The target is a But2 C-terminal domain-containing protein (ubiquitin 3 binding protein But2) from Pleosporales fungi, and the sequence used may be just one domain of it. Its binding site is a face of β-strands and adjoining loops, with a mix of aromatic, small and charged side chains.

Target sequence: MQSLSGFLLGSATFFGFTFALPTSPLVTLDRRACSTVYPTSMIEVTPFYAGRTDRDFCVDSTKVRYAHFDIPSNAIGACQLEFIFPKGYSIGNVESSQLNVWKTDRPFDTINDTWSSSPQTTTHFGTVTLKSKPSEEARIIVNSGDCKSMRDFKFTIAENNRDATIAYEQQYPMTGPVAGMRIVHSC

The starting design is a 63-residue minibinder that lays two helices against this face: MTLKEQAKAFEEYMKEQFKLLIRKFKKGKADPDFVKFMLKQFEKSRKEFYKELKKEMEKEEKK

A model of the two together, with the target as the first chain:
Amino acid sequence: MQSLSGFLLGSATFFGFTFALPTSPLVTLDRRACSTVYPTSMIEVTPFYAGRTDRDFCVDSTKVRYAHFDIPSNAIGACQLEFIFPKGYSIGNVESSQLNVWKTDRPFDTINDTWSSSPQTTTHFGTVTLKSKPSEEARIIVNSGDCKSMRDFKFTIAENNRDATIAYEQQYPMTGPVAGMRIVHSC
Amino acid sequence: MTLKEQAKAFEEYMKEQFKLLIRKFKKGKADPDFVKFMLKQFEKSRKEFYKELKKEMEKEEKK
């Protein structure tokens, strides 16, 4: 009746219920929705103009984009920059291009900044391929960081190819199902 | 560069952008919805450029 395997199973089971690190493992299973924030502005910049374009994301070899986020001062934990796309969402991605994402030292100022006089990039934050999935939502994680540093970003084409283009329509919560860039926090 | 020269350079740039779009479409690398989206972007680009050009013209008239 008293098999050694029975005691070993009991020991493994006991070890599985006890964590050495956190004292309360149950809190981590609360799956209440994380908070999300969306760009408060997006600026399209070319050698010839800079203009606010909050819906029409487009980057290529002569077109970059800046985005600004207002992160609540009460945000807790890390902030994650990501792109979310509904199933089958239309994304133009000519030449199977990748997107470079950079942090910048300040927001783009459409009054005073130009293509040649723009915010400085401070950190290469990630490189991603924007692609929807045919049968499920696509969630494309760029990177995470301290929320106080997650306010201003620049988006550029990764390829040294004048034919490369990435384009999609940003959708915000009040206009229908969301699509595009967002920051997730307070998870 | 004069404002007239800047406008000429911009229109050459837009012409080149249009040629690239047509090339992509002919190669099967851009679908009709992408082409439609980009044509709207070209129109917005022209609007933004001439808005800035108009401001520069007004500055020069005040000198």

All structures and binding outcomes here are predicted by computation, not measured. Each candidate is built from and compared with the baseline, the best design so far.

The first candidate is Y13W. On the binder's first helix, Tyr13 rests against the target's Phe48 and Thr62 and hydrogen-bonds to Thr62. Predicted binding is much stronger, and this becomes the baseline. Trp13 keeps those contacts and also reaches the target's Thr46 and Tyr49. The larger indole ring probably covers more of this aromatic patch while still offering a hydrogen-bond donor.

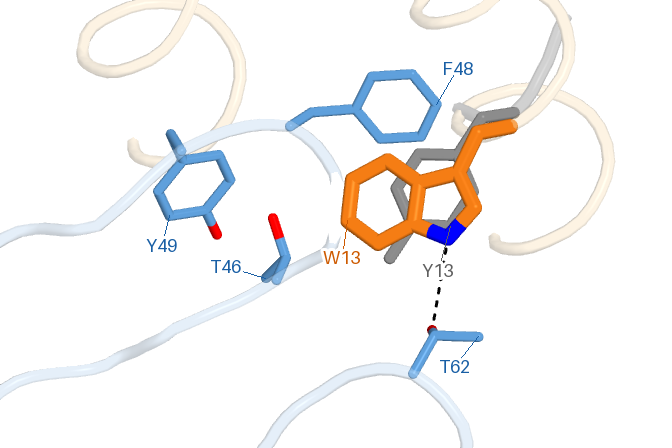
Y13W beside the target's Thr46, Phe48, Tyr49 and Thr62, with the old side chain gray, the new one orange and target residues blue. In every panel, a dashed line is a polar contact in that particular model; the description keeps to bonds found in a majority of the models.

In A9W/L20Q/K24N/F37R, the outgoing Ala9 touches the target's Phe48, and Leu20 its Arg162. Lys24 lies on the target's Val94 and Asp163, hydrogen-bonding to Thr165 and the Asp163 backbone, while Phe37 covers its Asp56 and Ala167. This candidate is expected to be a weaker binder and is dropped. Trp9 still meets Phe48, Gln20 gains hydrogen bonds around the Arg162 loop, and Asn24 keeps the backbone bond, but Arg37 only grazes the target's Ser90 and Glu169. Losing the phenyl ring's packing may be the cost, though no replacement is isolated.

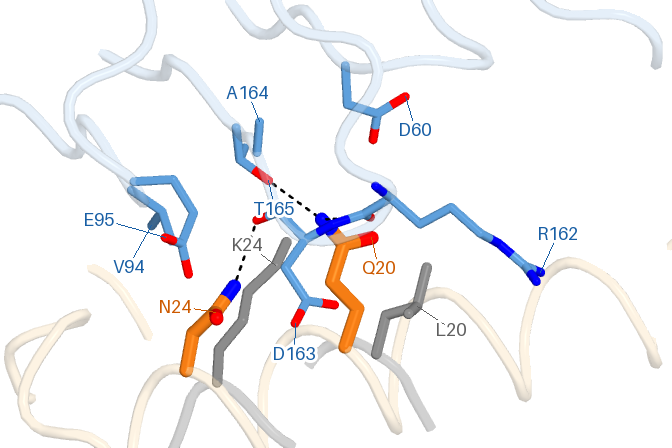
K24N and L20Q near the target's Val94, Arg162, Asp163 and Thr165.

E16M/F34L/M38A/S45N alters both helices. Glu16 forms a salt bridge with the target's Arg162. On the second helix, Phe34 sits over the target's Gly92, Val94 and Thr165, Met38 touches its Cys58, and Ser45 packs against and hydrogen-bonds to its Tyr49. By the model, the candidate is far less likely to bind. It cannot be placed reliably on the target, so its contacts are unknown. Removing a charge pair while shrinking two hydrophobic side chains may give up too much at once.

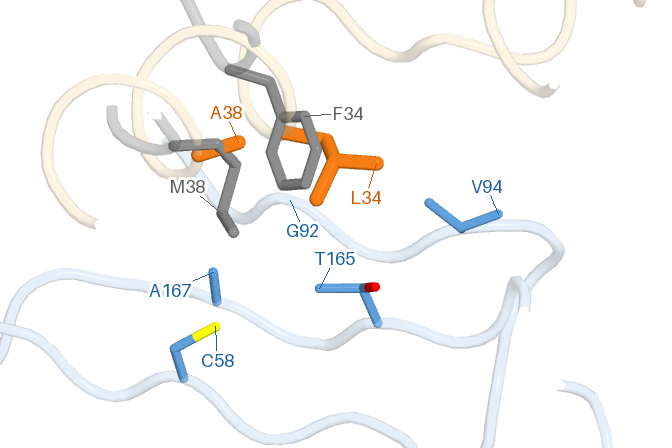
F34L and M38A with the target's Cys58, Gly92, Val94, Thr165 and Ala167.

E43A replaces a second-helix glutamate that has no stable contact with the target. The replacement is predicted to be neutral, and the baseline keeps Glu43. Alanine makes no lasting contact either, as fits a position outside the interface.

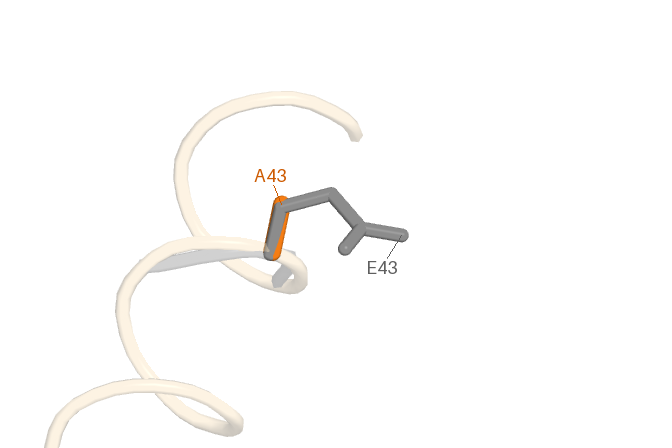
E43A, with no target residue close enough to be drawn.

F10M/E16K/Q17L/F49V changes the binder's Phe10 and Phe49, which both lean on the target's Phe48, along with Glu16, the partner of Arg162, and Gln17, which just brushes the target's Asp60 and Thr62. Predicted binding is much weaker, and no dependable pose emerges. Plausibly the aromatic cluster around Phe48 is stripped down while Lys16 puts a positive charge beside Arg162, but these effects cannot be separated.

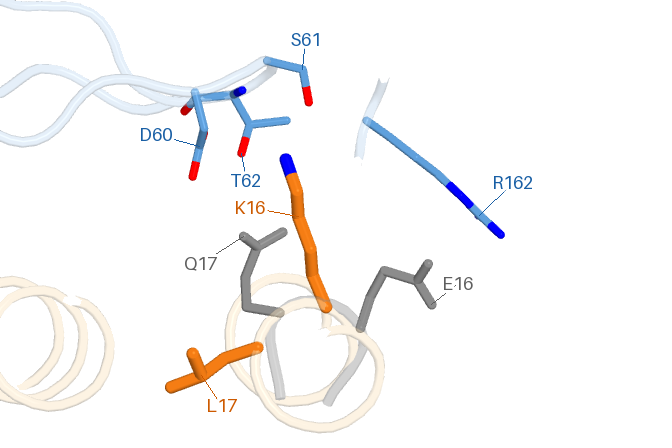
E16K and Q17L laid onto the earlier design's pose, near the target's Asp60, Thr62 and Arg162.

F10Y/K29R makes two conservative replacements. Phe10 contacts the target's Phe48, and Lys29, in the binder's connecting loop, pairs with the target's Glu95. The combination is predicted to be strongly deleterious. The model finds no convincing placement, so there are no contacts to explain the result. An added hydroxyl might fit poorly in the hydrophobic surroundings of position 10, but Arg29 could also be responsible.

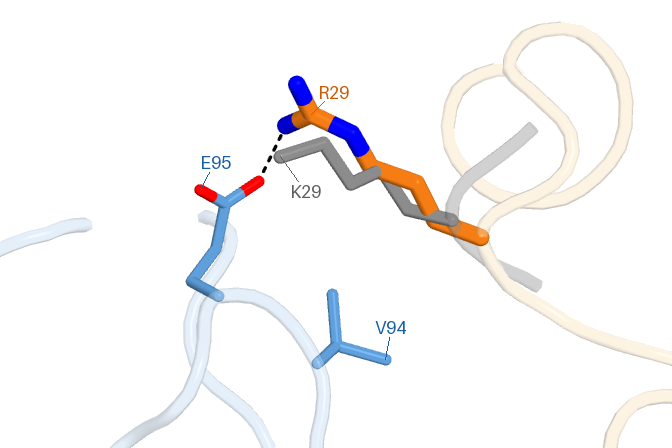
K29R next to the target's Val94 and Glu95.

Q17K/K40R replaces Gln17, at the fringe of the target's Asp60 and Thr62, and Lys40, which has no steady partner. The candidate is expected to be a stronger binder, and both replacements join Trp13 in the baseline. Lys17 forms a salt bridge with Asp60 and a hydrogen bond to Thr62, while Arg40 pairs with the target's Asp56. Long, positive side chains appear to suit these aspartates, though the share of each is unknown.

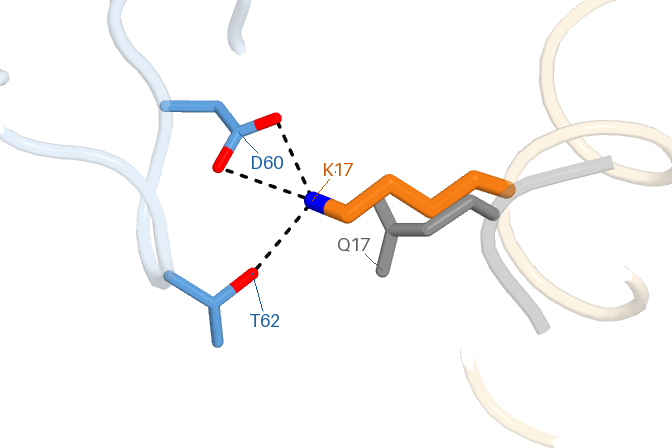
Q17K beside the target's Asp60 and Thr62.

K17E/R40Q revisits the same positions, where Lys17 engages the target's Asp60 and Thr62, and Arg40 its Asp56. Predicted binding is far weaker, so the baseline stands. Glu17 brings a negative charge close to Asp60, and Gln40 finds no consistent contact. The loss is larger than the preceding gain, which suggests that repulsion adds to the cost of the missing salt bridges.

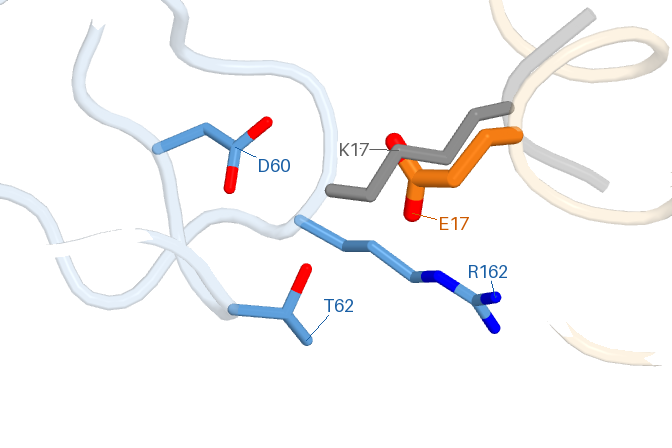
K17E with the target's Asp60, Thr62 and Arg162.

K24Y replaces a lysine that, in the current baseline, lies against the target's Asp163 and hydrogen-bonds to its backbone. Predicted binding is about the same, and Lys24 stays. Tyr24 packs against the target's Val94 instead. Elsewhere, the binder's Lys27 gains a salt bridge to Glu95 and its Arg40 loses the one to Asp56, so gains and losses may simply cancel.

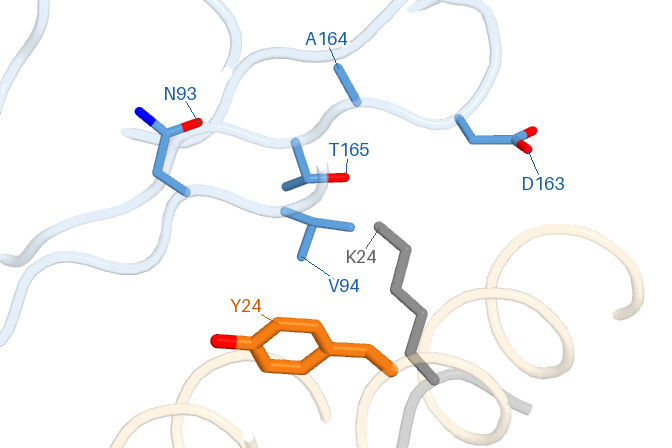
K24Y near the target's Val94, Asp163 and Thr165.

M38W/E48H acts on the second helix, where Met38 now touches the target's Cys58 and Thr165, and Glu48 rests on its Tyr49. The model rates this candidate much less likely to bind. Trp38 keeps Thr165 but loses Cys58, His48 spreads over the target's Tyr49, Gly51 and Thr53, and the binder's Lys24 loses its bond to the Asp163 backbone. A rigid indole may fit badly where flexible methionine sat, although His48 is not ruled out.

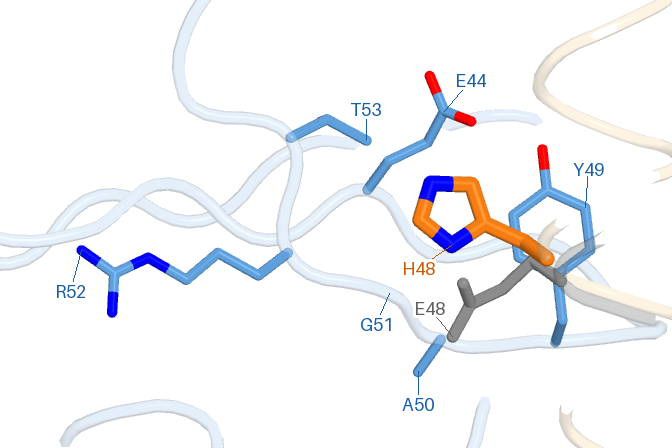
E48H among the target's Tyr49, Gly51 and Thr53.

W13Y restores the starting residue in place of Trp13, which spans the target's Thr46, Phe48, Tyr49 and Thr62. The replacement is predicted to be deleterious, and tryptophan is retained. Tyr13 preserves the Phe48 contact and the Thr62 hydrogen bond but no longer reaches Thr46 or Tyr49. This supports the idea that broader coverage is the advantage of tryptophan.

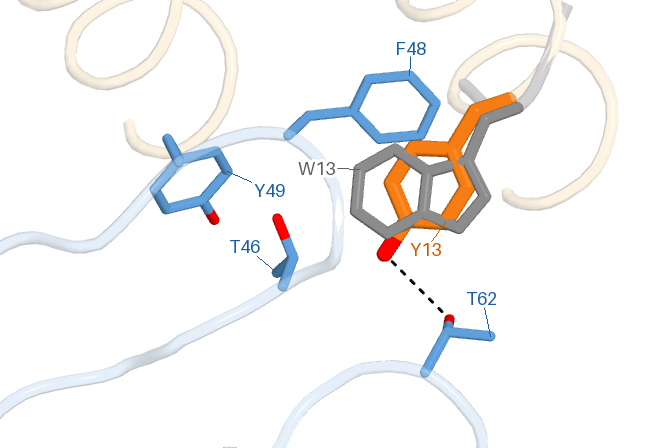
W13Y with the target's Thr46, Phe48, Tyr49 and Thr62.

In L20Q/K24W/Q41D/E52Q, the outgoing Leu20 and Lys24 both touch the target's Asp163, with Lys24 also bonding to its backbone. Gln41 packs against and hydrogen-bonds to the target's Asp56, and Glu52 skims its Ala50. Predicted binding is stronger, and all four replacements enter the baseline.

Trp24 covers the target's Val94, Asp163 and Thr165 and keeps the backbone hydrogen bond, combining packing with a donor in a way Tyr24 did not. Gln20 bonds to the Arg162 backbone, and Gln52 bonds to the Ala50 backbone while resting on Tyr49. Asp41 pairs with the target's Lys63, despite lying near its Glu44. The gain belongs to the set as a whole, and L20Q has also appeared in a candidate predicted to be weaker.

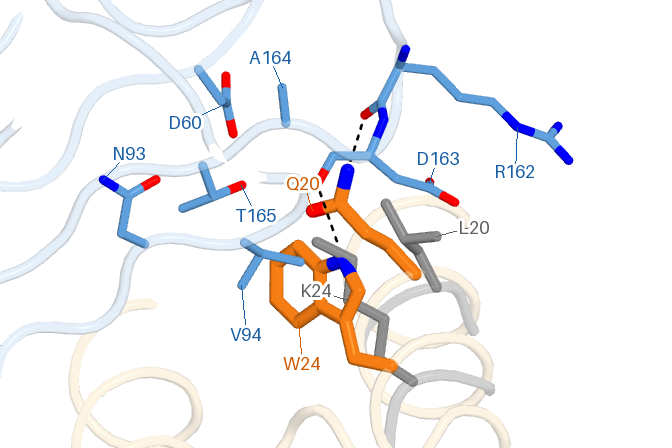
K24W and L20Q beside the target's Val94, Arg162, Asp163 and Thr165.

F10I/Q20H replaces Phe10, against the target's Phe48, and Gln20, which touches its Asp163 and bonds to the Arg162 backbone. This is expected to be a much weaker binder. Ile10 still meets Phe48, and His20 bonds to the Asp163 backbone, while the binder's Trp24 loses its hold on Asp163 and Thr165. Histidine may displace Trp24, or the branched isoleucine may stand in poorly for a ring.

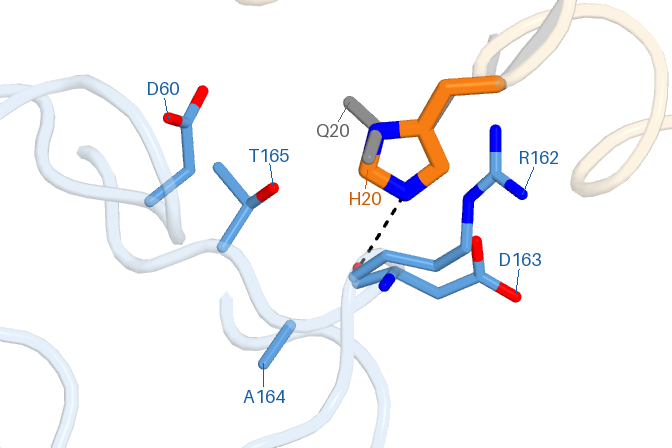
Q20H near the target's Arg162, Asp163 and Thr165.

W13I/E16W/W24K/S45H changes Trp13, on the patch around the target's Phe48, and Trp24, over its Val94, Asp163 and Thr165. It also replaces Glu16 and Ser45, the partners of Arg162 and Tyr49. The set is predicted to be highly deleterious. Ile13 touches only Phe48, and Trp16 lies on Arg162 without a salt bridge. Lys24 pairs with the target's Glu95 and Asp163, and His45 bonds to its Thr46, but these evidently fail to compensate. Given the single replacements at position 13, losing Trp13 probably contributes.

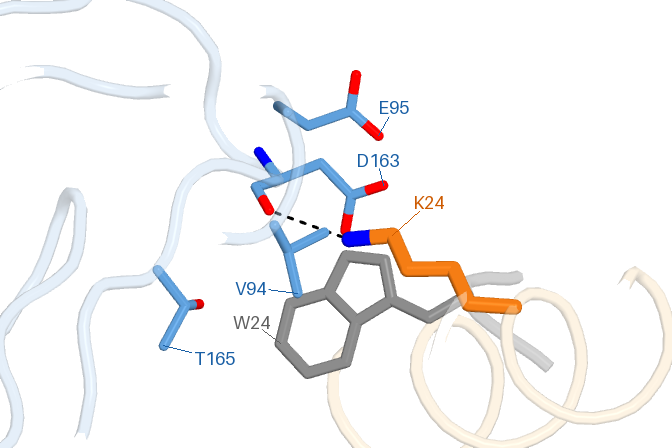
W24K with the target's Val94, Glu95, Asp163 and Thr165.

F34M replaces the ring that lies over the target's Gly92 and Val94. Predicted binding is essentially unchanged, and the baseline keeps Phe34. Met34 covers the same residues and adds Thr165. The binder's Asp33 gains a hydrogen bond to the target's Ser90, while its Phe37 slips off Asp56, Cys58 and Glu169. A long hydrophobic side chain seems able to substitute for the ring here.

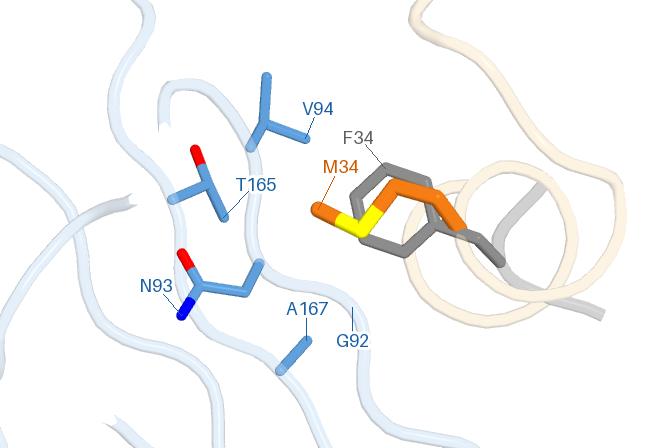
F34M over the target's Gly92, Val94 and Thr165.

The best design overall carries Y13W/Q17K/L20Q/K24W/K40R/Q41D/E52Q. Its interface is modelled with confidence, and its predicted binding is much stronger than that of the starting design.

Final sequence: MTLKEQAKAFEEWMKEKFKQLIRWFKKGKADPDFVKFMLRDFEKSRKEFYKQLKKEMEKEEKK

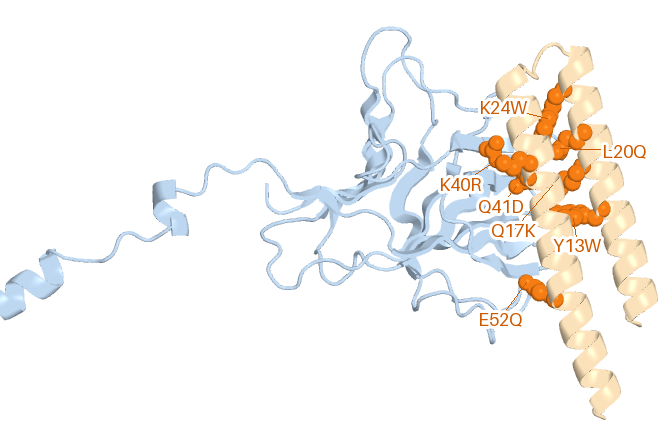
The final complex, with the target pale blue, the binder pale orange and side chains that differ from the start as orange spheres.

The predictions favor a binder that surrounds the target's Phe48 and Tyr49 with aromatic side chains. Tryptophan at binder position 13 has the clearest support, as it reaches from Thr46 to Thr62 and supplies a hydrogen bond. Phe10 and Phe49 complete the cluster. Toward the target's Val94 and Cys58, the favored design uses Trp24, Phe37, Met38 and either phenylalanine or methionine at 34.

Around this packing, the predictions favor complementary charges: binder Lys17 and Arg40 for the target's Asp60 and Asp56, and binder Glu16 and Asp41 for its Arg162 and Lys63. The binder's Gln20 and Gln52 add hydrogen bonds to the target backbone. These preferences rest on grouped replacements and are less certain.

The model argues against a smaller side chain at 13 and against an acid at 17 facing Asp60. Replacing Phe10, Glu16 or Met38 also looks risky, since every candidate that does so has much weaker predicted binding, although none changes one of them alone.